# Side-chain edits to a minibinder against a Rhodoferax CBS domain protein

The target was a cyclic nucleotide-binding/CBS domain-containing protein from Rhodoferax sp., possibly just one domain of it.

Target sequence: MFDLPVKSVMDRNKFITVSPDHTISQAAQLMAHKHFGVVWVIDDAQLVGVLTERDVVFRVIGQGLDPHTTQVQTAMTHHPQSIGLEDAFGTALIKMHTHGVRHLPVVEQGQAIGVVSARHAMDPELDEFVSEARRREHYQTRP

Starting minibinder: MATFEERLEEYLKALKRRRRENVRRVREAGSPNAEQLINAIRAVYGEMIDETEEALEEVRRRRAQ

This is the structural model for those sequences.
């Protein structure tokens, strides 16, 4: 598993992109529809930033900024860490741990083409079970 | 028939077992970055174990009420 190339592990379905001049509201709507709290910021086909649901809370809402007029580039992290297609997944996992991030964009020639997650270190069956257990616990707390 | 609590307990055991297995495999491979990779593996599995333990504590607490 850890010696496999990132291209064998990465998730193309959770790769959500926005432009730097999109609004925070537009980015947050994409996060909500995709059930995924990370968007990659692409300008002229190049990866220029990352915006997380945490950034929306702490850098926008918590600062009293209007998400309908604030641009993504105002709150994004510029020049995010990335990983290459042929890099070992173990290298990606170390990089995520070292930089305190749970996701890395997979970049080829400056273009982001997918995402790798720290949870890819788990078997897909174990990760799916956790997700299902959390959904069931959530519904059990609603009469 | 396994209760939700029993399924969480089995899942918790599986997480701890898999963490040990992955750590052993990395050590046996002898890679130059083995210790860094082991730290990263422990962090990911530790997060999942902690979350599962919290869910298990919540389920047990609700049953005691």
């Amino acid at each position: 598993m850890f010696d496999l190339p990132v291209k064998s592990v990465m998730d193309r379905n959770k790769f959500i992109t926005v432009s730097p001049d999109h609004t925070i509201s537009q980015a947050a709507q994409l996060m909500a529809h995709k059930h995924f709290g990370v968007v990659w910021v692409i300008d002229d086909a190049q990866l220029v930033g990352v915006l997380t649901e945490r950034d929306v809370v702490f850098r926008v809402i918590g600062q009293g900024l209007d998400p309908h007029t604030t641009q993504v580039q105002t709150a994004m992290t510029h020049h995010p860490q990335s990983i290459g297609l042929e890099d070992a997944f173990g290298t990606a996992l170390i990089k995520m741990h070292t930089h305190g991030v749970r996701h890395l964009p997979v970049v080829e020639q400056g273009q982001a083409i997918g995402v790798v997650s720290a949870r890819h270190a788990m078997d897909p069956e174990l990760d799916e079970f956790v997700s299902e257990a959390r959904r069931r616990e959530h519904y059990q707390t609603r009469p | 028939m396994a209760t939700f609590e029993e399924r969480l307990e089995e899942y918790l055991k599986a997480l701890k077992r898999r963490r040990r297995e992955n750590v052993r495999r990395v050590r046996e491979a002898g890679s130059p970055n083995a210790e860094q990779l082991i730290n990263a593996i422990r962090a990911v599995y530790g997060e999942m174990i902690d979350e599962t333990e919290e869910a298990l504590e919540e389920v047990r607490r609700r049953r005691a009420q």

Nothing here was measured; all structures and outcomes were computed predictions.

## The surface around target Met122 and Phe129

Round 1 made three edits to the binder, Y11I, N39A and I41Q, and the predicted consequence was weakened binding. On helix 1, Tyr11 had lain against the target's Leu126, Phe129 and Val130 and hydrogen-bonded to the Leu126 backbone. Isoleucine kept only Phe129, although binder Leu15 took up the other two. On helix 2, position 39 still only grazed target His97, while Gln41 put a polar amide against target Phe2. Either the lost ring or that polar mismatch could have been responsible, and the starting design stayed.

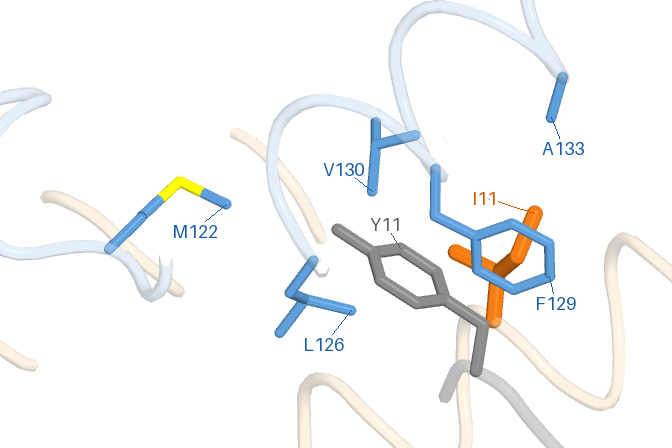
Y11I near target Leu126, Phe129 and Val130, with the old side chain gray, the new one orange and the target's residues blue. Dashes in these pictures mark polar contacts in a single prediction; a bond that most other predictions lack is treated as absent in the text.

In round 2, where M48F was made alone, predicted affinity was preserved. Met48, on helix 2, had touched the target's Arg119, Met122 and Val130. The ring kept the first two, and binder Glu51 lost its salt bridge to target Arg119. One hydrophobic side chain apparently stood in for another, and the edit was not kept.

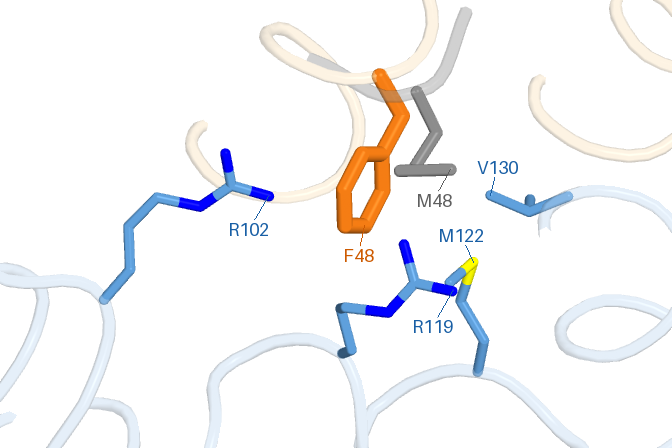
M48F beside target Arg119, Met122 and Val130.

Round 3 combined F4M, M48F and A55L, which gave a better predicted binder than the best design so far. Ala55 had made no steady contact, whereas leucine reached from helix 2 to the target's Ala133 and Glu137. Met4, on helix 1, kept target Ala133 and added Arg136, and Phe48 sat as it had in round 2. Since M48F alone had been neutral, the added packing around Ala133 was a plausible cause, though no single edit could be credited. All three were carried forward.

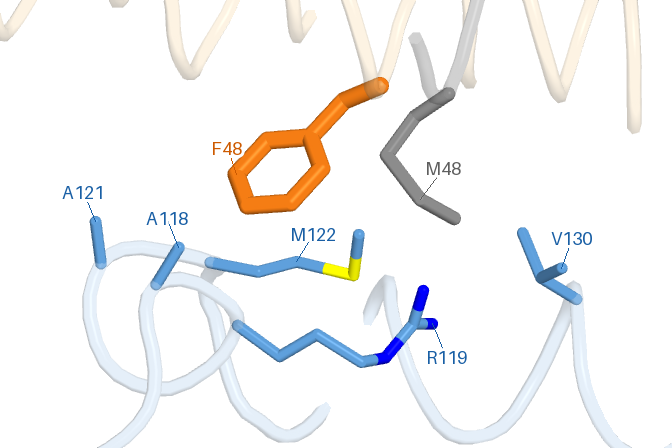
M48F among target Ala118, Arg119, Met122 and Val130.

## The charged edges and neighboring rings

When it came to N39Y and R62N in round 4, modelled binding got worse. Near the end of helix 2, Arg62 had been forming a salt bridge with target Glu137, which asparagine reduced to a hydrogen bond. Tyr39 found no steady partner in place of the faint contact with target His97. Losing the charge pair may have mattered, but the tyrosine could have contributed too. Both edits were dropped.

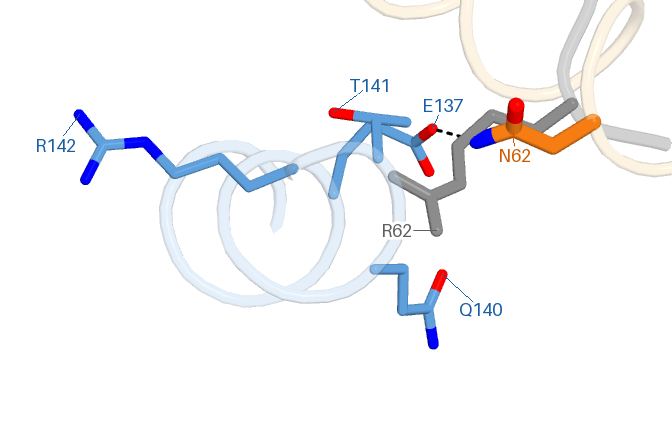
R62N near target Glu137, Gln140 and Thr141.

Round 5 tried R18K and R62K, with preserved binding as the computed consequence. Lys62 maintained the salt bridge to target Glu137 and also touched Thr141. Lys18, on helix 1, lost the bridge that arginine had made to target Asp123. That suggested the Asp123 pairing was dispensable, unless the two edits offset each other. Neither was kept.

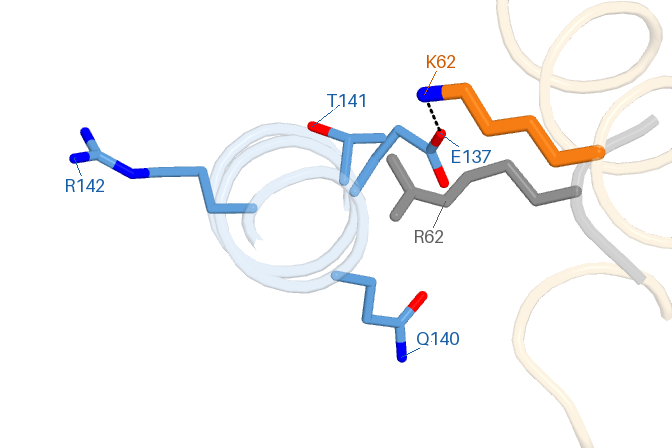
R62K near target Glu137 and Thr141.

Where Y11F and F48Y were made in round 6, predicted affinity held level. Phe11 stayed on the target's Leu126 and Val130 and traded Met122 for Phe129. Tyr48 kept target Met122 and hydrogen-bonded to Asp127, but left Arg119, which also lost its salt bridge with binder Glu51. Gains and losses seemed to cancel, so the best design so far stood.

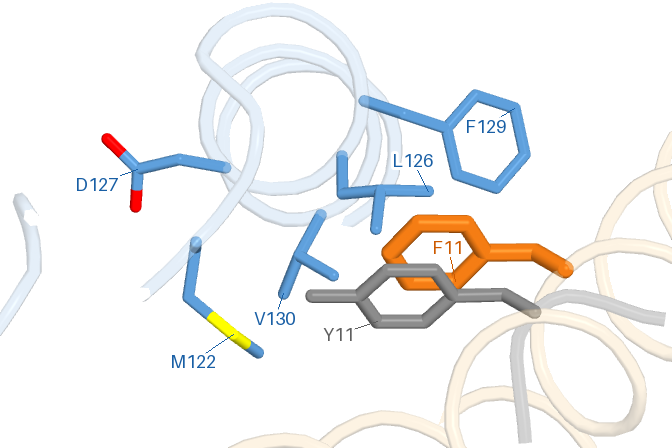
Y11F among target Met122, Leu126, Phe129 and Val130.

## The patch around target Phe2, Leu93 and His97

Round 7 introduced A40Q and V59K, making a far poorer predicted binder than the best design so far. On helix 2, Ala40 had nestled against the target's Leu93, Ile94 and His97, while Val59 only brushed Glu137. The edited binder could not be placed reliably, leaving no new contacts to inspect. Glutamine may have been too large for the space a methyl group had filled, though V59K was not tested separately. Both were discarded.

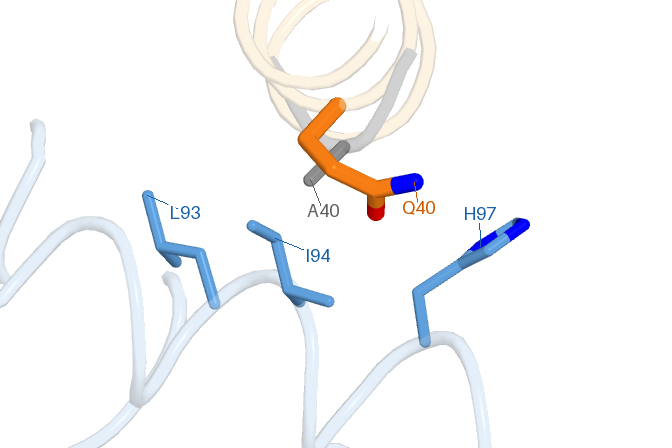
A40Q with target Leu93, Ile94 and His97.

As for I41V in round 8, modelled binding stayed about where it was. Valine, one carbon shorter but still hydrophobic and branched, met target Phe2 as isoleucine had. The extra carbon apparently mattered little, and Ile41 remained.

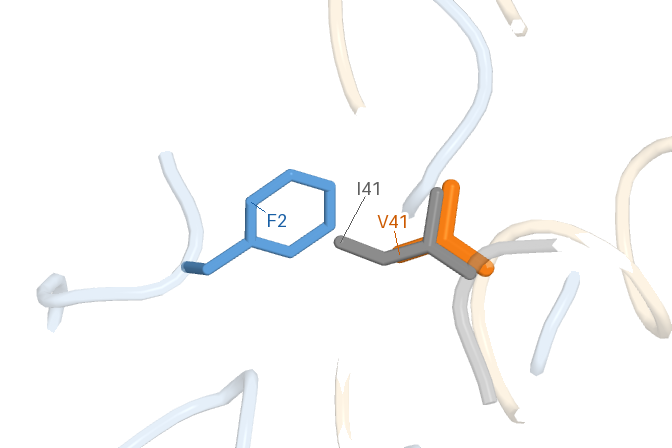
I41V beside target Phe2.

Round 9 tested L37I alone, and the predicted consequence was greatly weakened binding. Leu37, early in helix 2, had fitted among the target's Phe2, Gly90 and Ile94; with isoleucine, no trustworthy arrangement of the complex emerged. The two side chains are equal in size and similarly hydrophobic, so shape was the likely issue: isoleucine branches right next to the backbone and also favors helices less. Leu37 stayed.

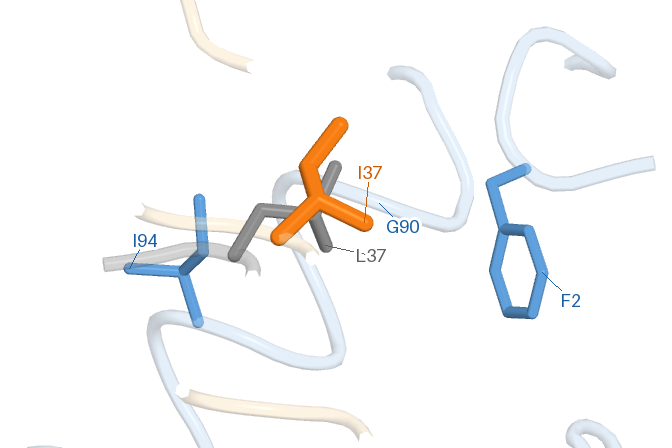
L37I with target Phe2, Gly90 and Ile94.

Where V44F was made in round 10, computed affinity climbed. In the middle of helix 2, Val44 had reached only target Ala118. Phenylalanine kept that contact and extended to the target's Leu93, Met96, His97 and Met122. The ring probably filled a largely hydrophobic hollow that valine had left open. With no other edit present, the gain belonged to V44F, and it was carried forward.

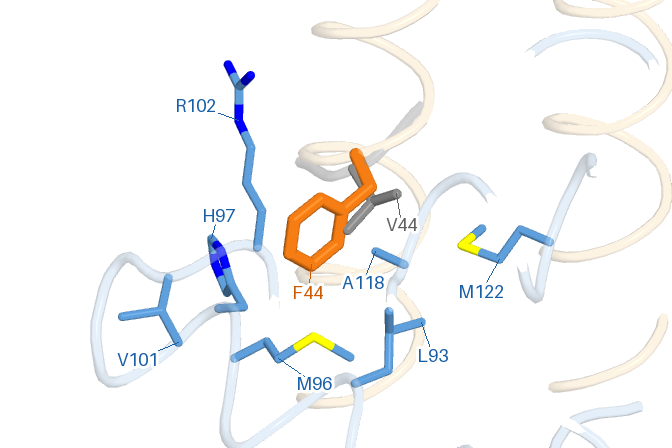
V44F among target Leu93, Met96, His97, Ala118 and Met122.

Round 11 brought R7S, N22Y and A40I, which made the design a much poorer predicted binder than the best so far. Binder Arg7 had rested on target Phe129, Asn22 on target Phe2, and Ala40 on target Leu93 and His97. The new complex was too uncertain to interpret. Crowding at position 40 would fit both this result and round 7, but the two helix 1 edits could also have done harm. None was retained.

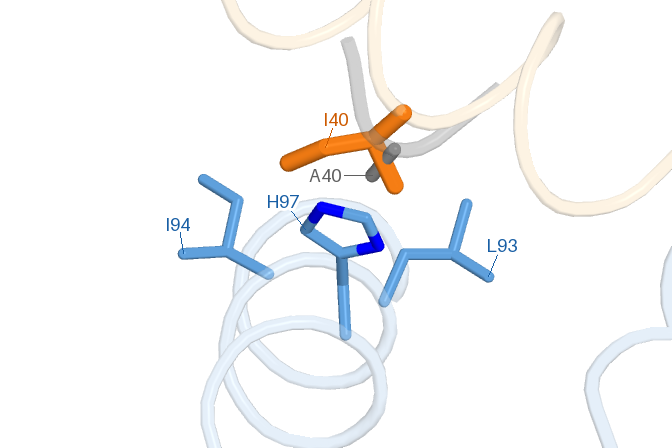
A40I with target Leu93, Ile94 and His97.

With L8N and F44W in round 12, predicted binding got worse. Trp44 kept most of phenylalanine's partners but exchanged target Leu93 for Arg102. Asn8, on helix 1, still touched target Phe129, now offering an amide where leucine had offered hydrocarbon. The larger ring may have fitted less well, or the polar residue may have suited Phe129 poorly. Leu8 and Phe44 stayed.

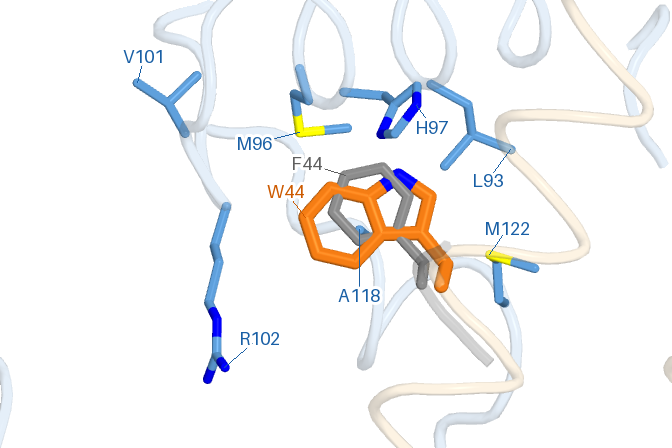
F44W among target Leu93, Met96, His97 and Arg102.

Round 13 combined R18E, F44N and V59Y, and the modelled consequence was much weaker binding. Asn44 hydrogen-bonded to the backbone of target Ala118 but gave up Met96, His97 and Met122. Glu18 lost the salt bridge to target Asp123, whose negative charge it now shared. Tyr59 gained packing and backbone hydrogen bonds at target Ala133 and Glu137, without rescuing the design. Given round 10, losing the ring at 44 was a likely contributor. All three edits were dropped.

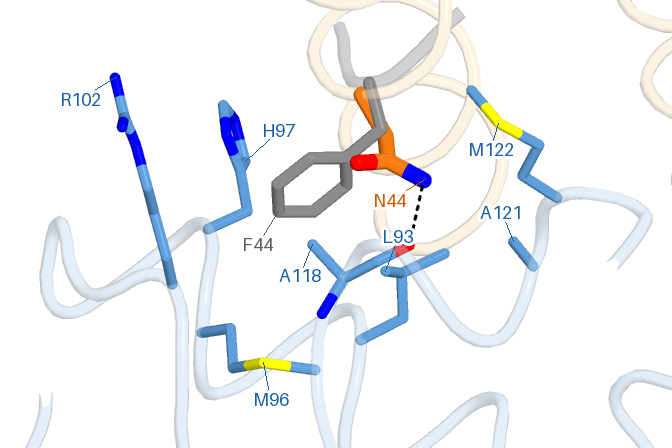
F44N among target Leu93, Met96, His97, Ala118 and Met122.

## The face around target Arg102, Arg119 and Leu126

Where R7L and F48S were made in round 14, predicted affinity fell sharply. Phe48 had covered the target's Arg119, Met122 and Leu126, whereas serine scarcely reached Arg119. Leu7 kept target Phe129 and removed a positive charge from beside target Arg136. Elsewhere, binder Met4 came off target Phe129 and binder Leu55 off target Ala133. The contacts pointed toward lost bulk at 48, without isolating it, and neither edit was kept.

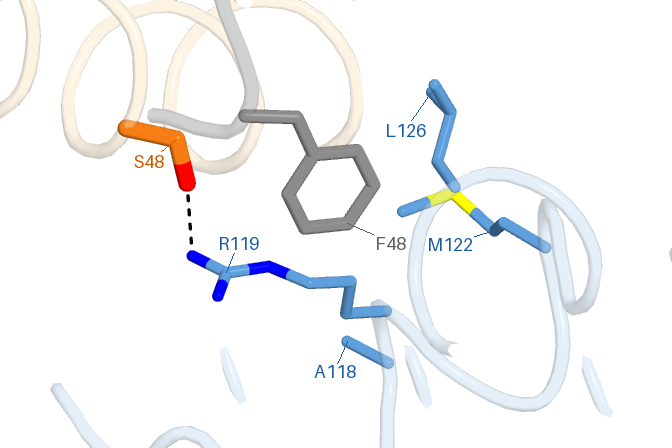
F48S near target Arg119, Met122 and Leu126.

Round 15 tried Y11R, L37M and L55M, giving a poorer predicted binder than the best design so far. Arg11 formed salt bridges with the target's Asp123 and Glu125 but left Phe129. Met37 lost target Leu93, and Met55 only skimmed target Val130, where leucine had engaged both Val130 and Ala133. Binder Arg62 also lost its bridge to target Glu137. The new charge pairs apparently could not repay these losses, and the set was discarded.

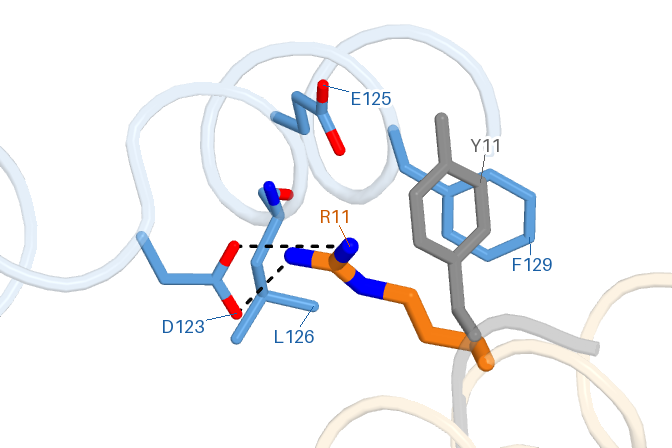
Y11R near target Asp123, Glu125, Leu126 and Phe129.

When it came to Y11A and L12I in round 16, computed binding got better. Ala11 kept target Phe129 while giving up Glu125 and Leu126, and position 12 had no steady target contact before or after, so the direct contacts did not explain the gain. Nearby, binder Leu15 picked up target Met122, and binder Tyr45 moved from Met122 to target Ala121, hydrogen-bonding to its backbone. The pair may have let neighboring side chains settle more favorably. Both edits were carried forward.

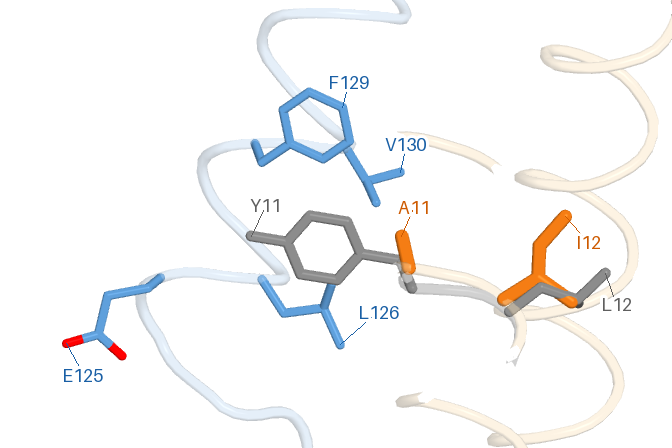
Y11A and L12I with target Glu125, Leu126, Phe129 and Val130.

Round 17 restored an original residue with F48M, and the predicted consequence was weakened binding. Phe48 had been touching the target's Ala118, Arg119 and Met122, while methionine held only Met122. These two residues had been interchangeable in round 2, so the ring's value seemed to depend on the edits made since, perhaps including Phe44 one helical turn away. Phe48 stayed.

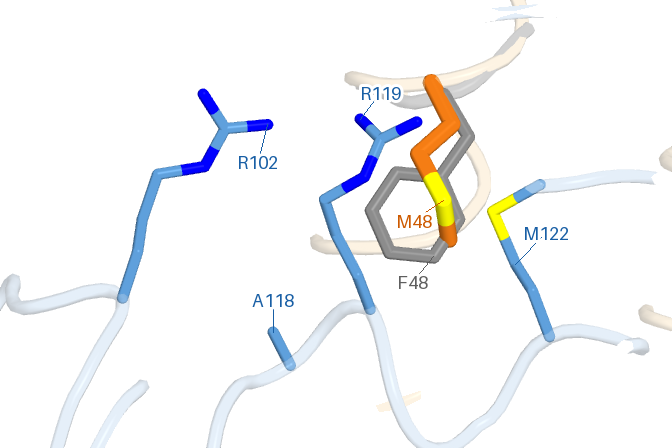
F48M beside target Ala118, Arg119 and Met122.

Where E47I was made in round 18, predicted affinity was preserved. Glu47, on helix 2, had formed a salt bridge with target Arg102, which isoleucine hardly reached. That bridge apparently contributed little overall, as is common when charged groups can interact with water instead. The edit was not kept.

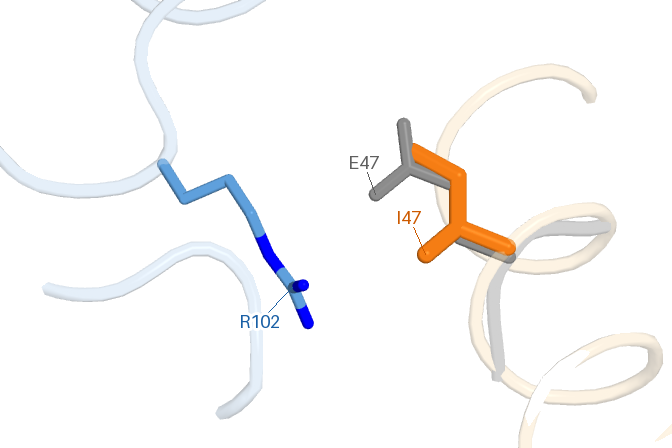
E47I beside target Arg102.

## The interface as a whole

The best design overall came from round 16 and carried F4M, Y11A, L12I, V44F, M48F and A55L. It was predicted to bind far better than the start, and its interface was modelled with confidence.

Final sequence: MATMEERLEEAIKALKRRRRENVRRVREAGSPNAEQLINAIRAFYGEFIDETEELLEEVRRRRAQ

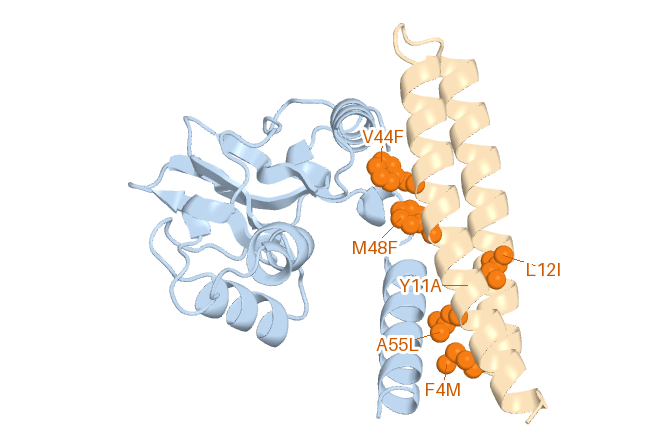
The whole final complex, with the target pale blue, the binder pale orange and the side chains that differ from the start as orange spheres.

The predictions favored a closely fitted hydrophobic stripe along the binder's helix 2. Single edits supported leucine at 37 against target Phe2, Gly90 and Ile94; phenylalanine at 44 against target Leu93, Met96, His97 and Ala118; and, in the later design, phenylalanine at 48 over target Arg119 and Met122. Position 41 accepted isoleucine or valine. Combined edits suggested keeping alanine at 40, placing methionine at 4 and leucine at 55 around target Ala133, and pairing alanine at 11 with isoleucine at 12.

Charge looked more negotiable. The salt bridges from binder positions 18 and 47 could each be lost with little predicted change, although a positive residue at 62, facing target Glu137, seemed worth keeping. The predictions argued against isoleucine at 37 and, less certainly because other edits came along, against larger residues at 40, tryptophan at 44, small polar residues at 44 or 48, and trading hydrophobic packing for extra salt bridges.